How does a small protein hold on to a site that is partly polar backbone and partly grease? That was the problem posed by an FBD domain-containing protein from Gossypium, the cotton genus. The site offered a strand edge able to form hydrogen bonds, with leucines and phenylalanines alongside. Interface scores from computed structures underlie every binding verdict here, and nothing was measured.

The target sequence, possibly one domain of the protein: MVRGICDGQLSLQCFQNLKHLNLQFFPETSTTLPYSFIRSLPILHKLVIDNASICQIVQSEGLSDQERHTSAFYQLKELSLSQLPELTFKTFEPSLLSFKILTTLEVSRCHGFINLIAFSTAKCLRLLERLIIDDCEMIEEIIACEAEEIQGGIVFPKLKYLQLSCLPCLASFSLAHHSLEFPVLLMVMVTKCPKMRNFCQGDLSTPRLEQMHLTRDEEGELQWEGDLNTIIKHMFVEMNVQNSEVTEVTDQLPKLE

The starting 91-residue minibinder: MSDDDANRRRVKVDATFVKDPDATEADVRARFRQSIEFFADLLAAEVNGGKGPVDVVARVRISEDDEYNRLAPNITVRPSPSGRTTRDIRL

A model of the two together, with the target as the first chain:
Amino acid sequence: MVRGICDGQLSLQCFQNLKHLNLQFFPETSTTLPYSFIRSLPILHKLVIDNASICQIVQSEGLSDQERHTSAFYQLKELSLSQLPELTFKTFEPSLLSFKILTTLEVSRCHGFINLIAFSTAKCLRLLERLIIDDCEMIEEIIACEAEEIQGGIVFPKLKYLQLSCLPCLASFSLAHHSLEFPVLLMVMVTKCPKMRNFCQGDLSTPRLEQMHLTRDEEGELQWEGDLNTIIKHMFVEMNVQNSEVTEVTDQLPKLE
Amino acid sequence: MSDDDANRRRVKVDATFVKDPDATEADVRARFRQSIEFFADLLAAEVNGGKGPVDVVARVRISEDDEYNRLAPNITVRPSPSGRTTRDIRL
Repeated sequence: MVRGICDGQLSLQCFQNLKHLNLQFFPETSTTLPYSFIRSLPILHKLVIDNASICQIVQSEGLSDQERHTSAFYQLKELSLSQLPELTFKTFEPSLLSFKILTTLEVSRCHGFINLIAFSTAKCLRLLERLIIDDCEMIEEIIACEAEEIQGGIVFPKLKYLQLSCLPCLASFSLAHHSLEFPVLLMVMVTKCPKMRNFCQGDLSTPRLEQMHLTRDEEGELQWEGDLNTIIKHMFVEMNVQNSEVTEVTDQLPKLE
Repeated sequence: MSDDDANRRRVKVDATFVKDPDATEADVRARFRQSIEFFADLLAAEVNGGKGPVDVVARVRISEDDEYNRLAPNITVRPSPSGRTTRDIRL
């Protein structure tokens, strides 16, 4: 008697040594990655998904409650999501995406997000070293928070690099009143975020911040004084003065403190 | 020569594998082919939705230090009257 091997397992053995995968689709693509495919990737370290009309990264239909609350990926450390207009805060399933072990998250040209991650999800990003959010038209805040969910503050213990670029609707990193701590943050880039009036509403700690690129980048010319929140507030005032030059009748002197 | 060639929908797959010192060149090529065929199967719904053919183009490297193998489209997935896809392999 010959006993057959399960379909799909043999066809997926070719991926056991796959370390990096970059998938560039076309805009109409609605195909989502099957859970079984993701489970065939024991050493996948980096995943890039570009240019599709998917609302989920991993096809999760039929998963048990245990499977939905456990990451589908074994070793995924770096995730880059680009040009996924149907991906939204409500459809983005971070529990399946290795957020507890992720070291790099990049989201660019994903125009369906108004908020990127929930307060509870942000608390899980214990190993995140790099966060890059670029050219997302609709994002208003990075961390979404309901008043009833606030329990303490958020610490990003490993975050060393933060980039917020080309975010025309971004008002703040977090609008809720909670503390934000970035104990090892070394570099922040905030460029082309015209509506960003502060970094956060609550207490902010960035004790190791060395470089802030908060305008047009010219190497070695950036100087800063004061904390990140204060500088962003001043940058916001300066942009609004420039944008209102035709109607500005008052003193030409900006108010610096 | 078909006008479809100029307007083809394309999925690009860049894959980096960990070097397997026991793998032969034939093993590597088989892995590459199997990977392309998997993505062709995955995209069958896009083709069967009546949107025309889809090319699956892959580049593969064995280490982060290696250059990607530059390949033309490797496989074209086309609709058929039976609702199954057909495949043309082009090297």

In the starting model, the binder's first strand paired with target residues N17 to Q24, while its second helix covered the neighboring hydrophobic surface. This design served as the current lead, the best so far, and each mutant was built on and compared with the lead of the moment.

We begin with V57E, in the binder's second strand, which was predicted to diminish binding sharply. Neither side chain made lasting contact with the target, yet binder R9 and V11 lost target F26. The new charge may have disturbed the binder's own fold.

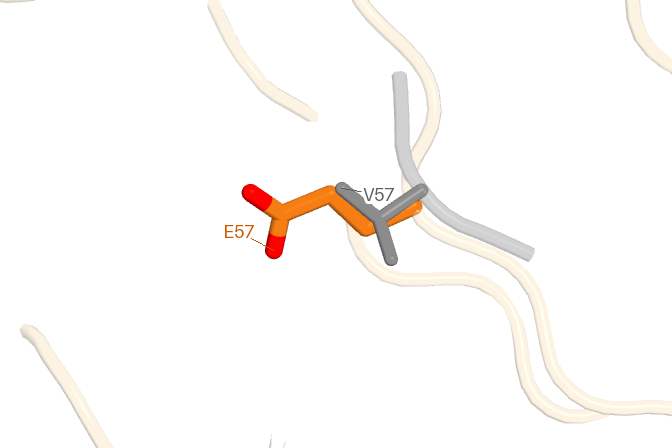
V57E, with no target residue near enough to draw; close-ups show old side chains in gray, new ones in orange and target residues in blue. Dashes in these pictures mark polar contacts in a single prediction; the text counts only contacts that most of the models share.

The combination of D14N, F38Y and E64A was predicted to be tolerated, leaving the lead in place. Binder N14 kept the backbone bond to target N22, and the tyrosine covered target L12, F15 and F37 as phenylalanine had. Position 64 stayed outside the interface.

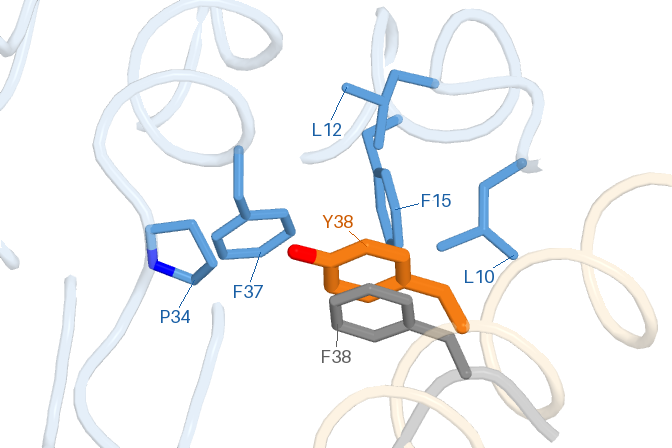
F38Y among target L12, F15, P34 and F37.

With V13L, predicted affinity was far lower. The valine, in the pairing strand, had rested against target L23, and the mutant could not be placed reliably. Perhaps a β-branched side chain suited this strand better.

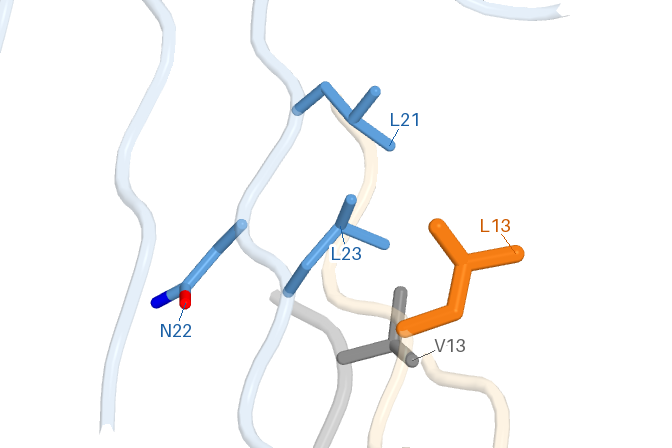
V13L beside target L21, N22 and L23.

Together, R9K and L43T were computed to be strongly unfavorable. Lysine only grazed target F26, where arginine had lain, and threonine lost the leucine's faint contact with target F25 and T29. Binder V11 and V54 also let go of F26. Either change could have been responsible.

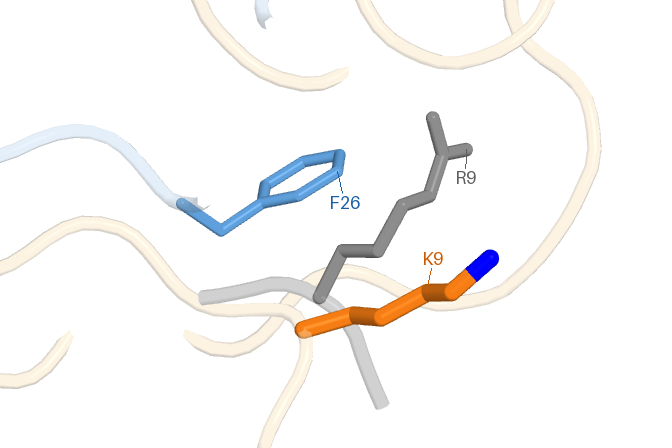
R9K with target F26.

The mutant carrying K12A, F38W and L43Y was predicted to be highly damaging. It removed a side chain lying against target Q24 and enlarged two on the binder's helix. Crowding was conceivable, but without a trustworthy model of the complex, the cause stayed open.

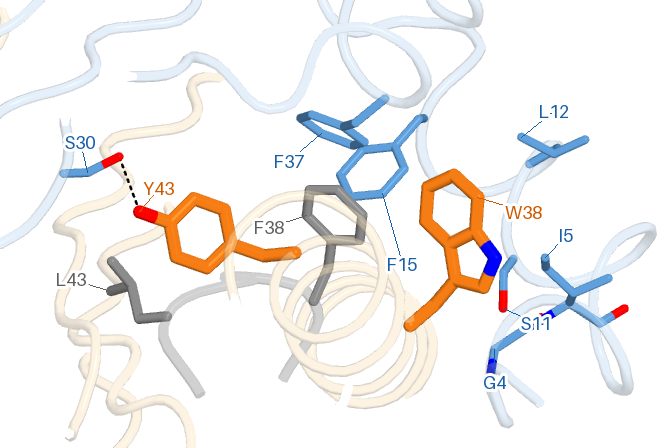
F38W and L43Y with target residues including L12, F15, S30 and F37.

R9W alone was predicted to weaken binding greatly. A large aromatic ring might seem a natural partner for target F26, but no dependable binding arrangement emerged. Arginine's flexibility or charge may have mattered at this end of the strand.

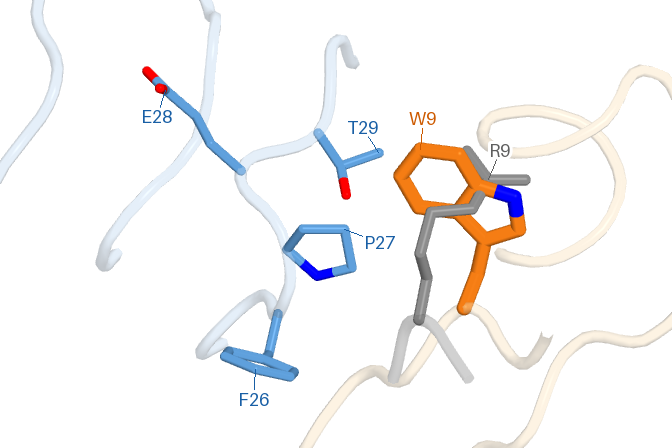
R9W near target F26, P27, E28 and T29.

T16D with E64D was predicted to boost binding, and this mutant became the current lead. Like threonine, binder D16 made backbone bonds to target K19 and H20 and leaned against the histidine. Binder L43 settled onto target F25, while position 64 remained uninvolved. A carboxylate plausibly suited the nearby lysine and histidine, although neither change was tested alone.

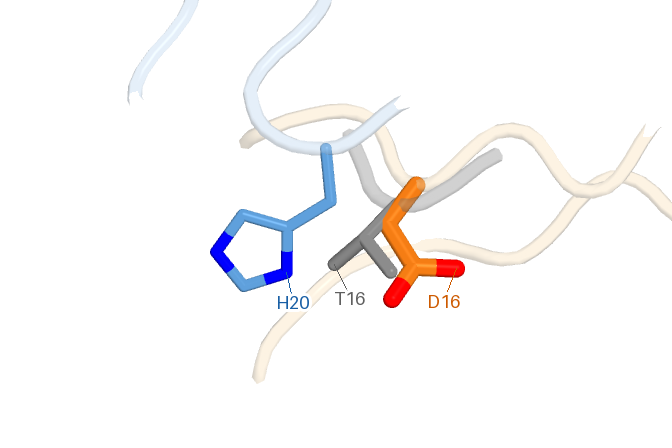
T16D next to target H20.

For F38S, L43M and V54R together, predicted affinity was much lower. Serine gave up target L12, F15 and F37, touching only C14. Methionine lost target F25 and T31, arginine lost target F26, and the binder shifted. Stripping away so much hydrophobic contact was the likely cost.

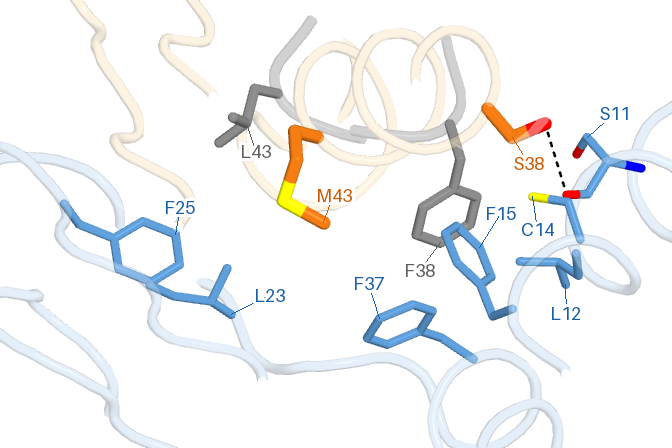
F38S and L43M with target residues including L12, C14, F15, F25 and F37.

Combining D16R, D27E and E46Q was predicted to diminish binding. Arginine kept the backbone pairing and even hydrogen-bonded to target H20, and position 27 lay outside the interface. Glutamine, however, lost the bonds that binder E46 had made to target S30 and T31, and the binder moved. A carboxylate accepts hydrogen bonds from backbone NH groups especially well, so E46Q was a suspect, as was the charge reversal at position 16.

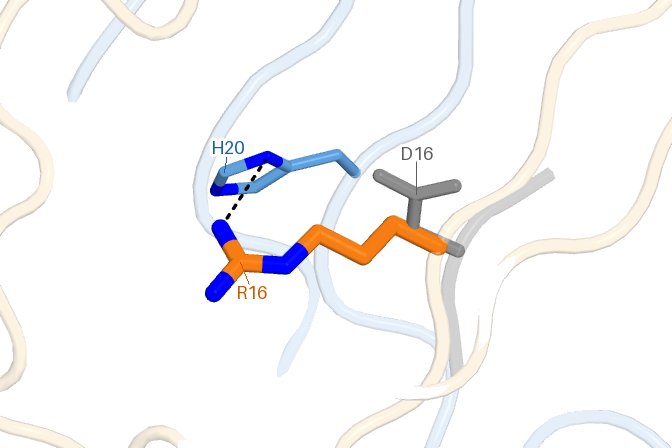
D16R next to target H20.

R9F was computed to be very unfavorable. As with tryptophan, a ring in place of the arginine touching target F26 left the binder's placement uncertain. Offering one aromatic to another was evidently not enough.

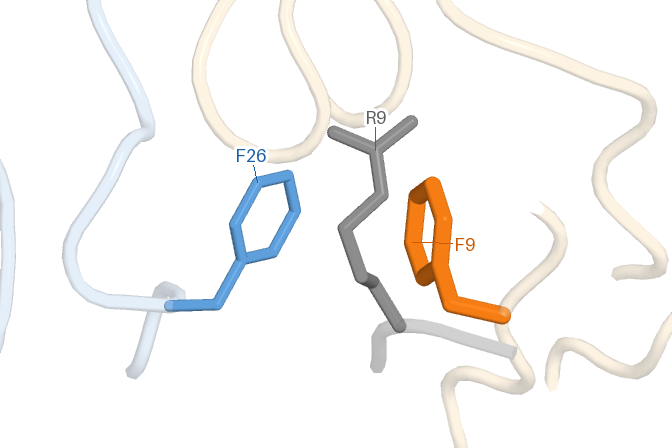
R9F with target F26, the mutant overlaid on the earlier design's pose.

The pair A15V and F39Y was predicted to weaken binding severely, and gave no reliable complex. Binder A15 had only brushed the target, whereas F39 had nestled among target F15, L21, L23 and F37. A hydroxyl could be costly in such oily surroundings, but the valine could not be cleared of blame.

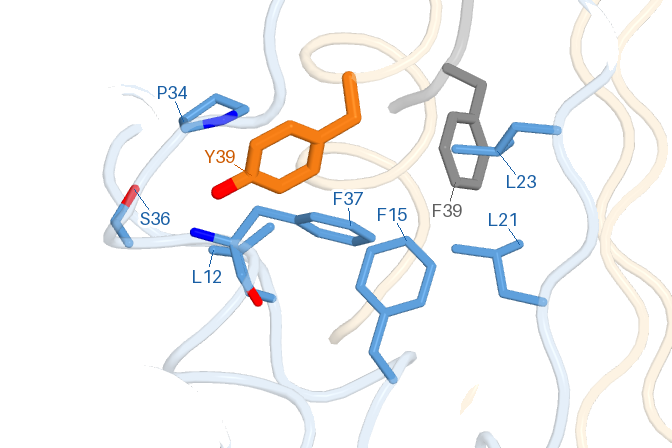
F39Y among target F15, L21, L23 and F37, the mutant overlaid on the earlier design's pose.

A15L by itself was predicted to strengthen binding, and was carried forward in the current lead. Alanine had scarcely reached target L18, H20 and L21. Leucine made proper contact with L18, and neighboring binder D14 drew against target N22. The longer hydrophobic side chain seemed to fill space that a methyl group had left empty.

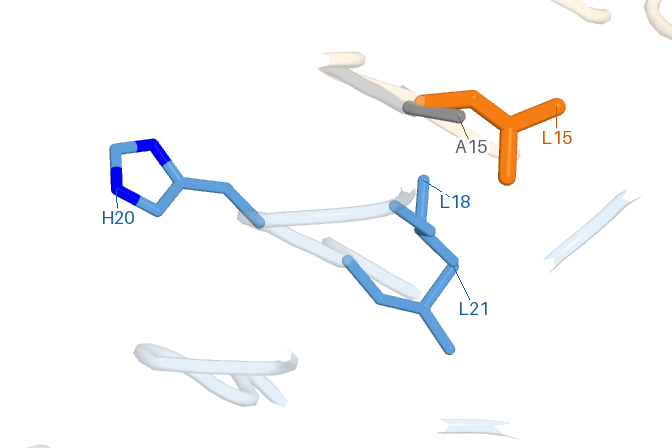
A15L beside target L18, H20 and L21.

D3A, in the binder's first helix, was predicted to be tolerated, and the lead stood. Neither residue engaged the target, consistent with a charge that mattered little there.

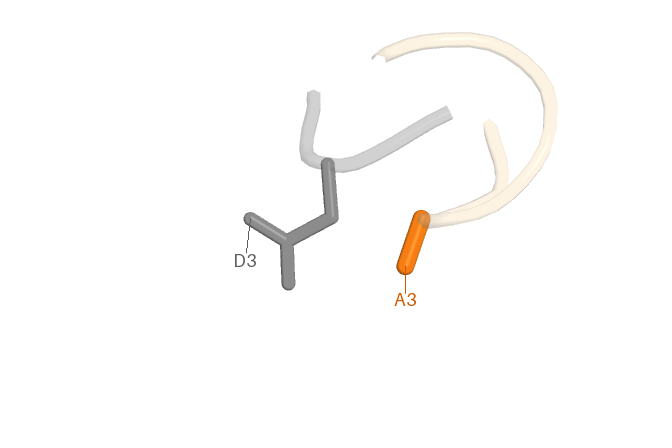
D3A, with no target residue near enough to draw.

The trio R31M, R59E and N69Y was predicted to be advantageous, and all three entered the current lead. Methionine lay against target C14, as arginine had, perhaps offering a better nonpolar match. Positions 59 and 69 made no lasting target contact, but binder Y68 now reached target K19. Target F26 also changed partners, from binder R9 and V11 to R10 and K12. No single change could claim the gain.

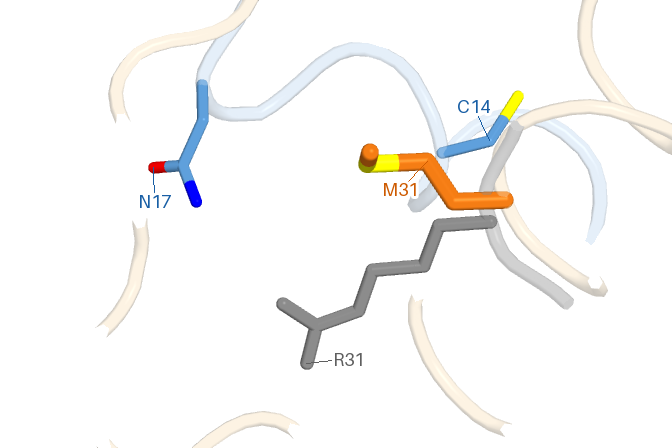
R31M near target C14 and N17.

With K12F, M31I and Y68F, predicted affinity was about the same, so they were not kept. Binder F12 preserved the backbone bond to target Q24 and the contact with F26. Isoleucine still met target C14, and F68 still met target K19 and H20, suggesting that the tyrosine's hydroxyl was dispensable.

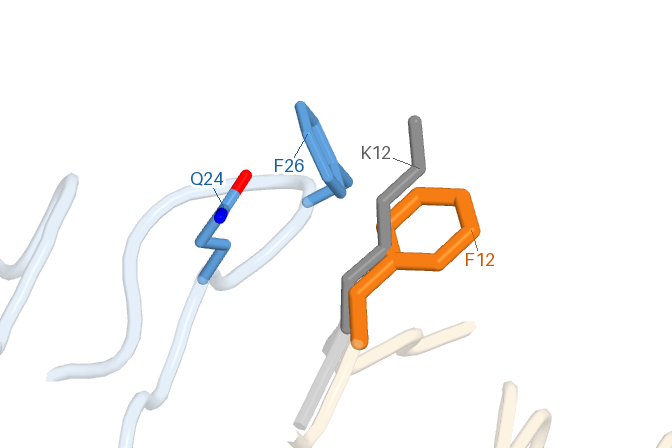
K12F with target Q24 and F26.

D14N, this time alone, was computed to be neutral, and the lead stayed. Asparagine lost the close fit against target N22 but retained the backbone bond, which apparently mattered more than the charge.

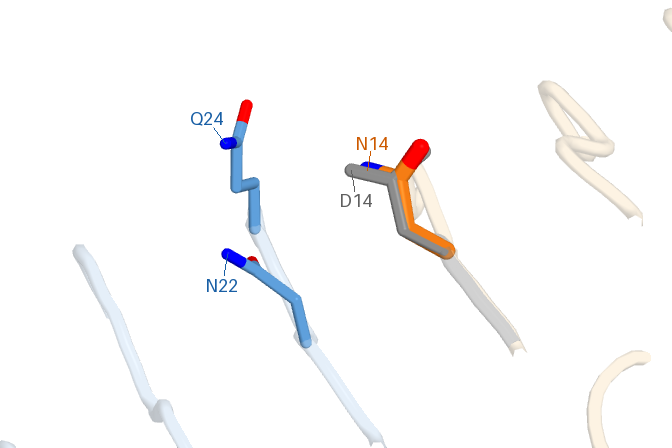
D14N with target N22 and Q24.

K12N, V13Y and F38Q together were predicted to diminish binding. Binder N12 kept lysine's contacts, and Y13 still touched target L23, so a larger residue could be placed there. Glutamine, though, met target S11 and F15 while losing L12 and F37. Binder F39 also lost target L23, and binder L43 lost target F25. A loosened hydrophobic cluster was a reasonable explanation, though no one change was isolated.

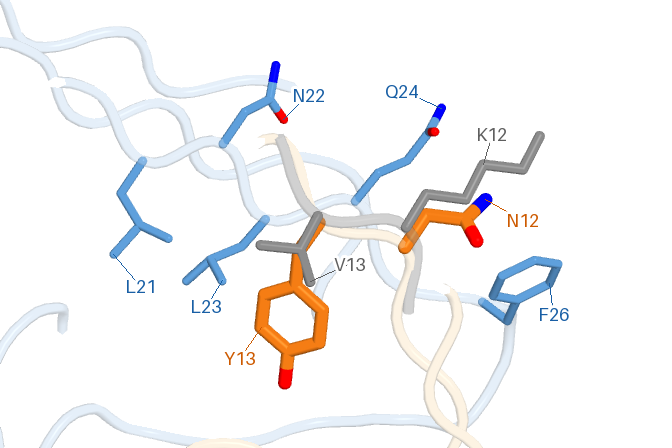
K12N and V13Y along target L21, N22, L23, Q24 and F26.

The best design overall thus carried A15L, T16D, R31M, R59E, E64D and N69Y. Its predicted binding was far stronger than that of the start, and its interface was modelled with confidence.

Its sequence: MSDDDANRRRVKVDLDFVKDPDATEADVRAMFRQSIEFFADLLAAEVNGGKGPVDVVAEVRISDDDEYYRLAPNITVRPSPSGRTTRDIRL

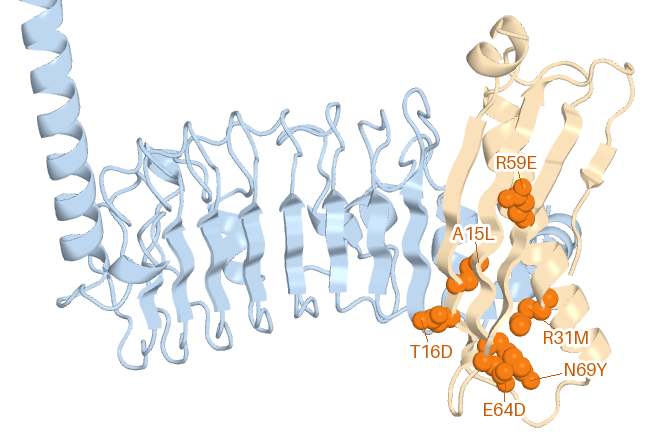
The final complex, with the target in pale blue, the binder in pale orange and side chains that differ from the start as orange spheres.

What, then, did this target want? The predictions favored a strand whose backbone paired through binder positions 12, 14, 16 and 18 with target Q24, N22, H20, K19 and N17. Side chains at 12 and 14 had some latitude, and aspartate at 16 belonged to an improved mutant. Between these sat hydrophobic residues: valine at 13 against target L23, phenylalanine at 17, and leucine at 15 against target L18 and L21, the only gain traced to a single change.

On the helix, the predictions favored phenylalanine or tyrosine at binder position 38 and phenylalanine at 39, over the patch around target F15 and F37. They also favored keeping leucines at 42 and 43, methionine or isoleucine at 31, and glutamate at 46 to bond with target S30 and T31.

The clearest things to avoid, by these calculations, were tryptophan or phenylalanine at binder position 9, leucine at 13 and glutamate at 57, even though 57 lay outside the interface. Small or polar residues at 38, tryptophan at 38, tyrosine at 39 and glutamine at 46 also deserved caution, although each was seen only alongside other changes.